# Substitutions in a minibinder against a Sporomusaceae CdiI domain protein

The starting design was a helical minibinder of 79 residues that settled into no dependable position on its target, a CdiI immunity protein domain-containing protein from Sporomusaceae.

Target sequence: MTPEWKELKNFLGGTFHQDITSPEEALEDYIESVDKDWIQTIMDITNSFLESNLTEEEKNKFIQTYAEIYFPAVGRKPVEWLEDVAIRFKKSLSDRDKGNKVIR

Starting binder: SEELEKKIKEYRRRLKEIQAAGEDGIDEAKELLNEVLEFMQNEDFDDDEDRYLGRLFYIVIQLRKFLRKIEAELEARKQ

Structures were predicted, and each substitution's effect was inferred from how the modelled interface was rated, without measurement. Every candidate was built on the best design so far and compared with it. Substitutions always refer to the binder.

## The early turns of helix 3, with helix 1

With p.Leu53Gln + p.Gly54Phe, computed binding went down. These helix 3 changes traded a hydrophobic side chain for an amide and added an aromatic ring beside it. Neither design docked reliably, so contacts could not explain the loss.

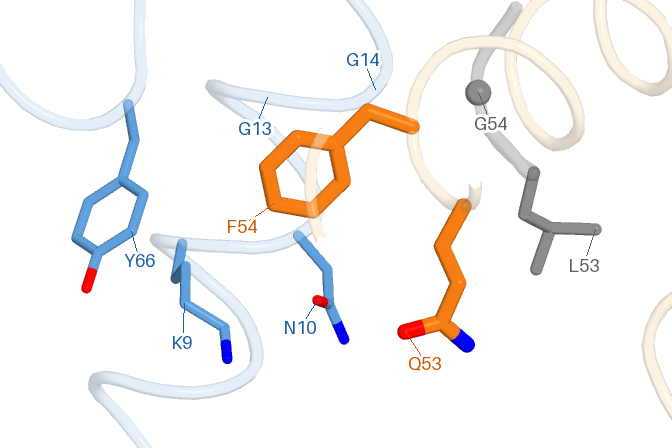
p.Leu53Gln + p.Gly54Phe near target Lys9, Asn10, Gly13 and Tyr66, with old side chains gray, new ones orange and target residues blue. Only one of the repeated predictions is pictured each time, with dashes for its possible hydrogen bonds; the text counts only contacts that most of the models share.

The pair p.Arg55Tyr + p.Tyr58Leu also came out behind in the prediction. It removed a positive charge and effectively moved a tyrosine one turn along helix 3, but the binder's placement remained uncertain.

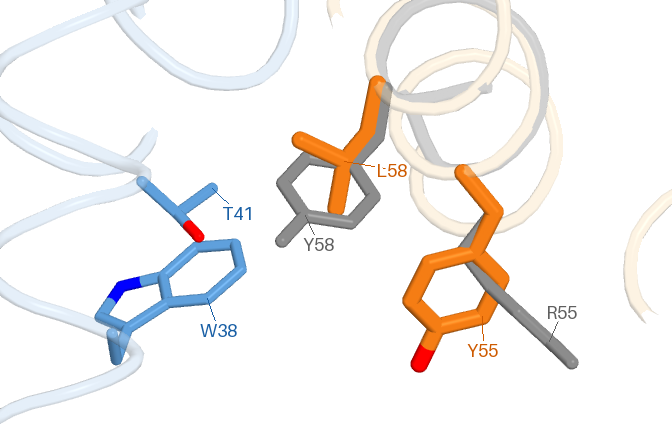
p.Arg55Tyr + p.Tyr58Leu near target Trp38 and Thr41, with the old binder overlaid on the new pose.

Next, p.Glu5Leu + p.Arg51Glu underperformed in silico. Helix 1 lost an acid and helix 3 had a charge reversed, again without a trustworthy interface to interpret. The starting design stayed in place.

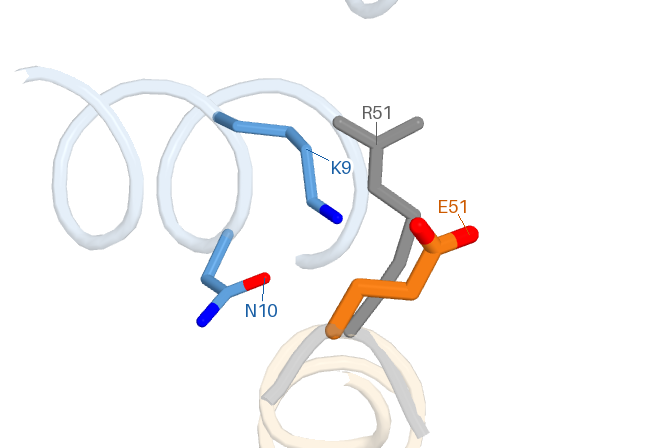
p.Arg51Glu near target Lys9 and Asn10, with the old binder overlaid on the new pose.

With p.Gly54Phe + p.Arg55Asp, computed binding rose sharply, making this the best design so far. A defined pose appeared: binder Phe54 lay against target Lys9, Asn10, Gly13 and Tyr66, while binder Asp55 hydrogen-bonded to target His17. Glycine leaves a helix's backbone exposed, so target Gly13 plausibly offered a shelf for the ring. Aspartate can also accept a hydrogen bond from histidine, which arginine's side chain cannot. Phe54 had not sufficed alongside Gln53, so the gain belonged to the pair.

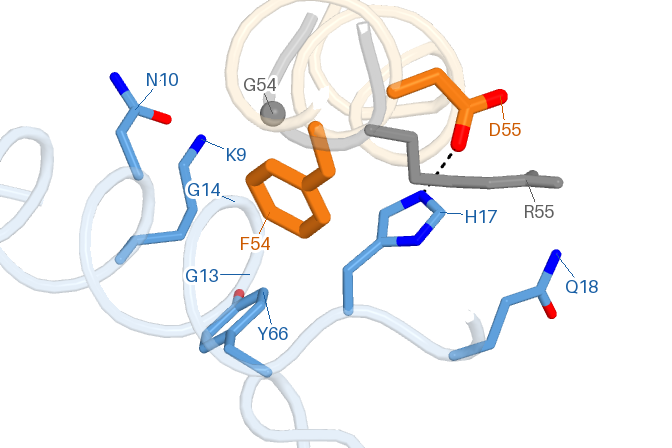
p.Gly54Phe + p.Arg55Asp among target Lys9, Asn10, Gly13, His17 and Tyr66.

The candidate p.Arg51His + p.Phe54Tyr fell far behind in the prediction. Binder position 51 had no lasting target contact either way. Tyr54 met target Asn10, Gly13 and Gly14 but no longer Lys9 or Tyr66. Binder Asp50 also lost its packing against Lys9, although Phe57 picked up Gly14. The added hydroxyl may have pushed the ring out of its seat.

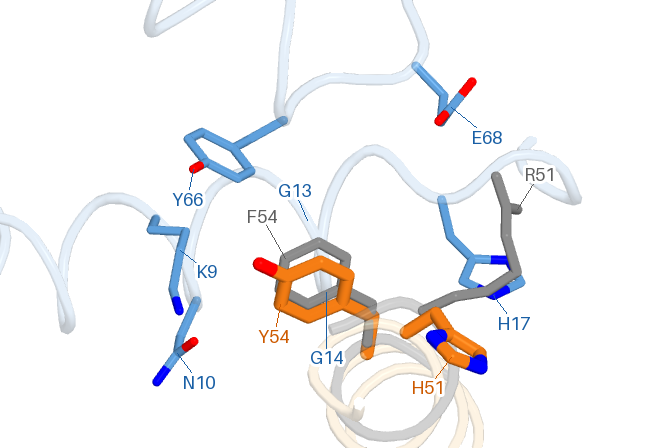
p.Arg51His + p.Phe54Tyr near target Lys9, Asn10, Gly13, Gly14 and Tyr66.

## The length of helix 3 and the target's acidic surface

After p.Ile61Met + p.Arg68Tyr, computed binding dropped steeply. Binder Ile61 had rested on target Asp29, and Arg68 had held target Glu32 through packing, a salt bridge and a hydrogen bond to its backbone. The binder now sat differently, with Met61 against target Trp5 and Leu54, and Tyr68 just grazing target Asn53. Losing the charge pair probably helped release the earlier pose.

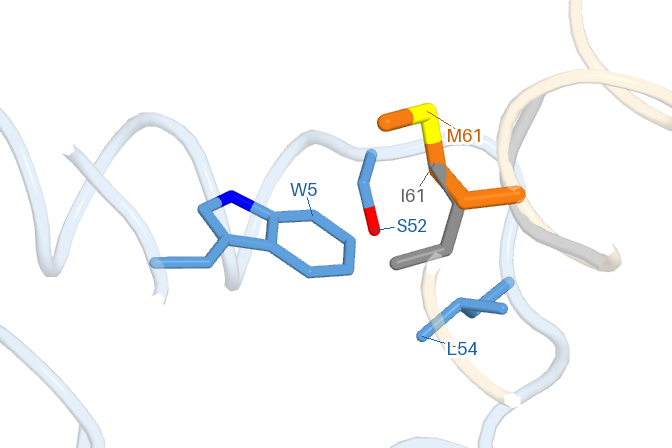
p.Ile61Met near target Trp5, Ser52 and Leu54, with the old binder overlaid on the new pose.

The combination p.Leu53Tyr + p.Tyr58Gln underperformed heavily in silico. Binder Leu53 had only brushed target Asn10, but Tyr58 had covered the loop residues His17 and Asp19 and hydrogen-bonded to the Asp19 backbone. No reliable pose survived. Glutamine can hydrogen-bond too, but perhaps lacked the ring's reach and broad face.

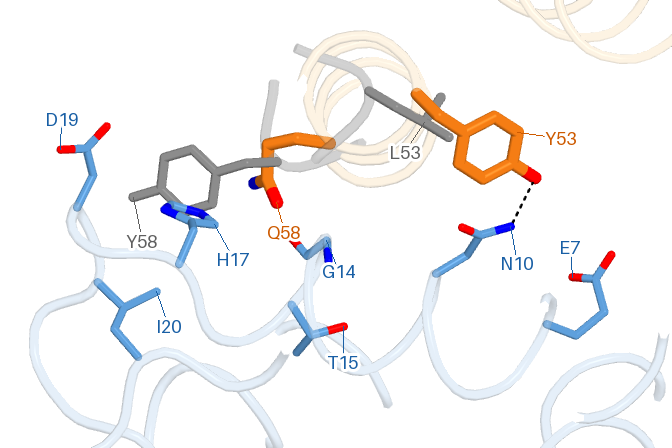
p.Leu53Tyr + p.Tyr58Gln near target Asn10, His17 and Asp19.

For p.Asp55Arg + p.Arg68Lys, the prediction was far worse, and docking became uncertain. The first change removed the binder's hydrogen-bond acceptor for target His17. The second kept the charge that had faced target Glu32, but lysine is less able than arginine to bridge a carboxylate and a backbone carbonyl together. Either could have been responsible.

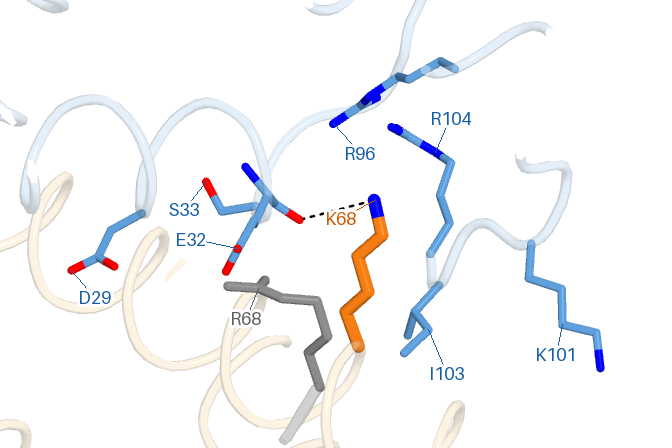
p.Arg68Lys near target Asp29, Glu32 and Ser33.

Computed binding plunged with p.Phe54Tyr + p.Tyr58Asp, and the binder lost its defined placement. Both of these aromatic contacts were altered: the ring over target Gly13 gained a hydroxyl, and the ring on the His17 loop became a short acid, which target Asp19 might have repelled.

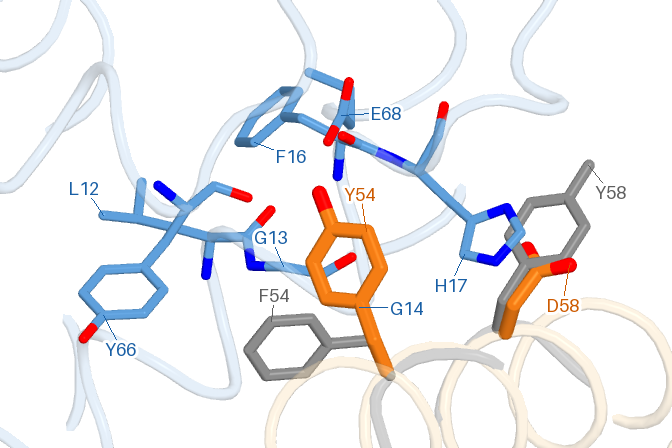
p.Phe54Tyr + p.Tyr58Asp near target Gly13, Gly14, His17 and Tyr66, superimposed on the earlier pose.

Then p.Arg12Tyr + p.Arg64Thr came out far behind in the prediction. Binder Arg12 had reached from helix 1 to form a salt bridge with target Asp19, and Arg64 had leaned on target Ser33. The pose became unreliable, possibly because two positive charges had been withdrawn from an acidic surface.

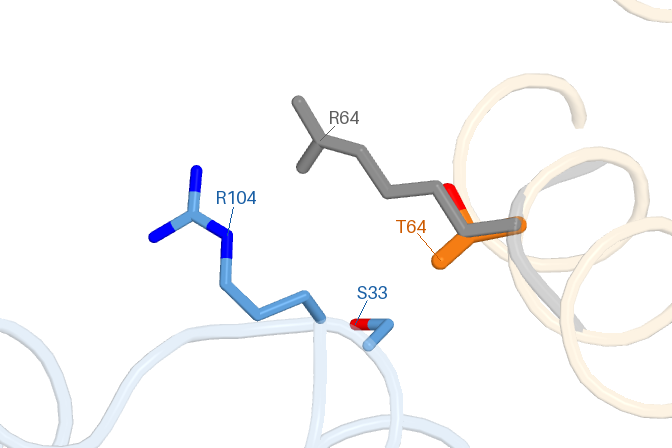
p.Arg64Thr near target Ser33 and Arg104, superimposed on the earlier pose.

With p.Tyr58Arg + p.Arg68Gln, the design badly underperformed in silico and had no settled pose. Although arginine might seem a good partner for target Asp19, it replaced the ring that had lain on His17 and Asp19. Neutral Gln68 could not reproduce the salt bridge to target Glu32.

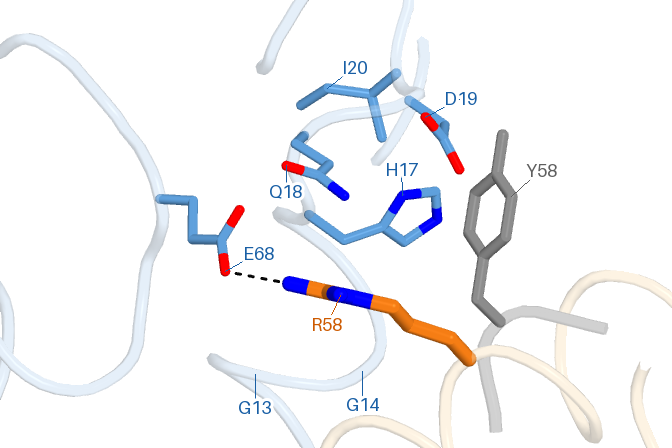
p.Tyr58Arg near target His17, Gln18, Asp19 and Ile20.

Computed binding went down with p.Leu53Gly + p.Lys65Leu. Binder position 53 lost its light touch on target Asn10, and glycine may have loosened the helix. Lys65 had paired with target Glu25 and Asp29, whereas Leu65 merely packed against Asp29 and Glu32, a poor chemical match. Elsewhere, binder Tyr58 lost its hydrogen bond to the Asp19 backbone, Ile61 its packing on Asp29, and Arg68 its packing on Glu32. The design with Phe54 and Asp55 remained the best so far.

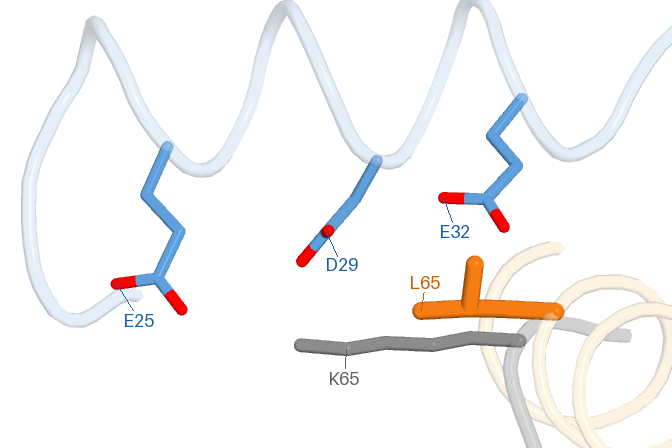
p.Lys65Leu beside target Glu25, Asp29 and Glu32.

## The contacts at target Asn10 and Ser33

The pair p.Phe57Leu + p.Arg64Lys came out far ahead in the prediction and was carried forward as the best design so far. Binder Phe57 had contacted target Asn10, while Leu57 reached both Asn10 and Gly14, suggesting that the smaller, branched side chain fitted this helix surface better. Lys64 kept arginine's charge and its packing on target Ser33, and added a hydrogen bond to the Ser33 backbone. Since both gained contacts, neither could take sole credit.

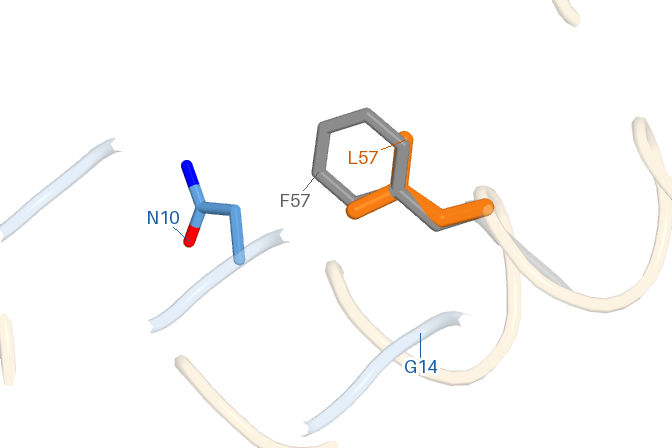
p.Phe57Leu beside target Asn10 and Gly14.

With p.Glu49Pro + p.Leu53Gln, computed binding fell a long way. Binder position 49, in the loop before helix 3, stayed free of stable target contacts, and Gln53 skimmed target Asn10 just as leucine had. The contacts did not explain the drop, though a change in the binder's own shape was possible.

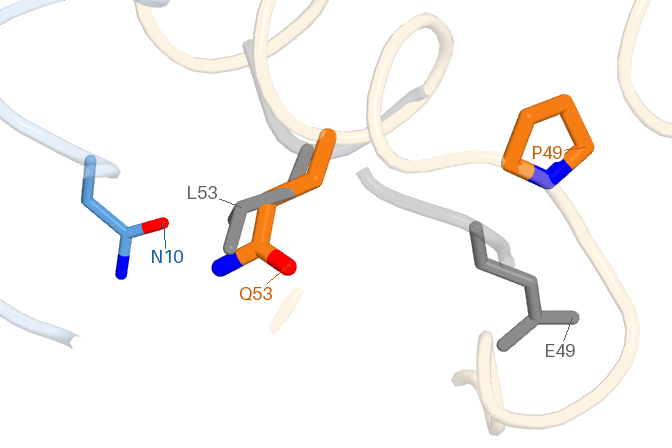
p.Glu49Pro + p.Leu53Gln near target Asn10.

## The His17 loop, its flanks and the binder's periphery

The candidate p.Tyr58Asp + p.Lys64Ile underperformed by a wide margin in silico, with no dependable docking. It put an acid where the binder's ring had met target His17 and Asp19. Isoleucine also lacked the charged tip that had hydrogen-bonded to the backbone of target Ser33.

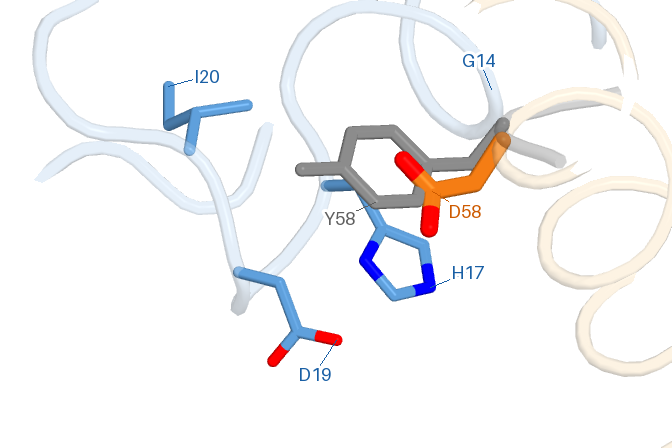
p.Tyr58Asp near target His17, Asp19 and Ile20, superimposed on the earlier pose.

Likewise, p.Phe54Tyr + p.Tyr58Gln finished far behind in the prediction and left the pose unresolved. Binder Phe54 had still been seated at target Gly13 and Tyr66, and Tyr58 on the His17 loop. Both substitutions had appeared in earlier losses, which suggested exacting needs at these sites, although neither was tested alone.

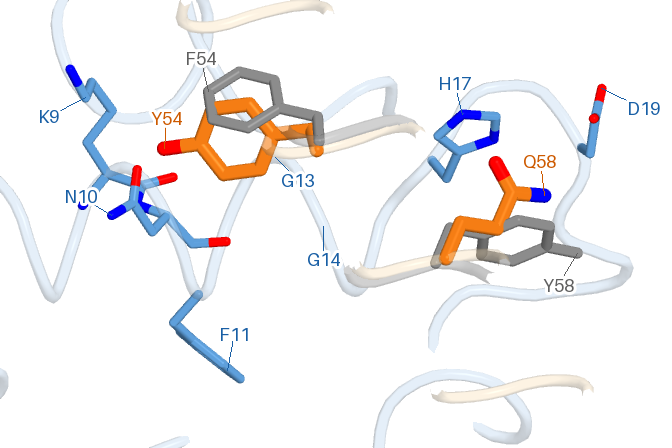
p.Phe54Tyr + p.Tyr58Gln near target Lys9, Gly13, His17 and Asp19, superimposed on the earlier pose.

With p.Glu31Thr + p.Asp46Glu, computed binding went down sharply. Neither binder residue, in helix 2 and a loop respectively, had been in regular contact with the target, yet the defined pose disappeared. The contacts offered no explanation.

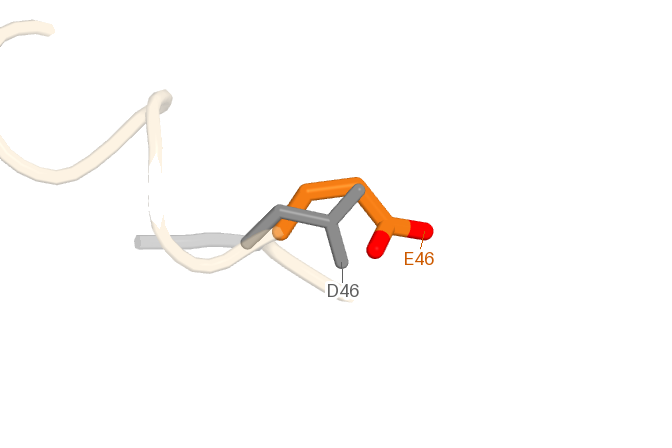
p.Asp46Glu superimposed on the earlier pose, with no target residue close enough to draw.

## The interface as a whole

The overall best design carried p.Gly54Phe + p.Arg55Asp + p.Phe57Leu + p.Arg64Lys. It far outperformed the start in silico, with a confidently predicted interface along helix 3.

Final binder: SEELEKKIKEYRRRLKEIQAAGEDGIDEAKELLNEVLEFMQNEDFDDDEDRYLFDLLYIVIQLKKFLRKIEAELEARKQ

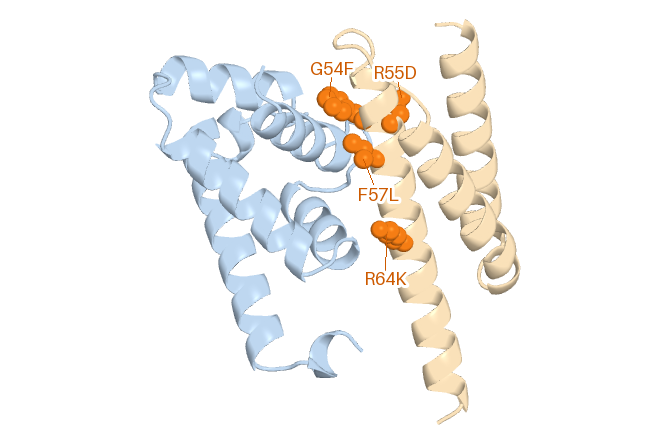
The final complex, with the target pale blue, the binder pale orange and the side chains that differ from the start as orange spheres.

The predictions favored a helix with packing residues early and positive charges late, though paired substitutions left each position's share uncertain. Over the target's Lys9 to Gly14 stretch, they favored binder Phe54, which also reached Tyr66, and the compact hydrophobic Leu57, with Asp50 forming a salt bridge to Lys9. At the target's loop, they favored an acceptor, Asp55, for His17, and a hydrogen-bonding ring, Tyr58, across His17 and Asp19.

Further along, binder Ile61 packed on target Asp29, and long basic side chains did the rest: Lys64 at the Ser33 backbone, Lys65 between Glu25 and Asp29, and Arg68 at Glu32 and Ser33.

The predictions argued against tyrosine at binder position 54, replacing Tyr58 or Arg68, and stripping positive charge from positions 12, 64 or 65. They also favored keeping Leu53 and treating peripheral residues cautiously, since having few target contacts did not make a position safe to change.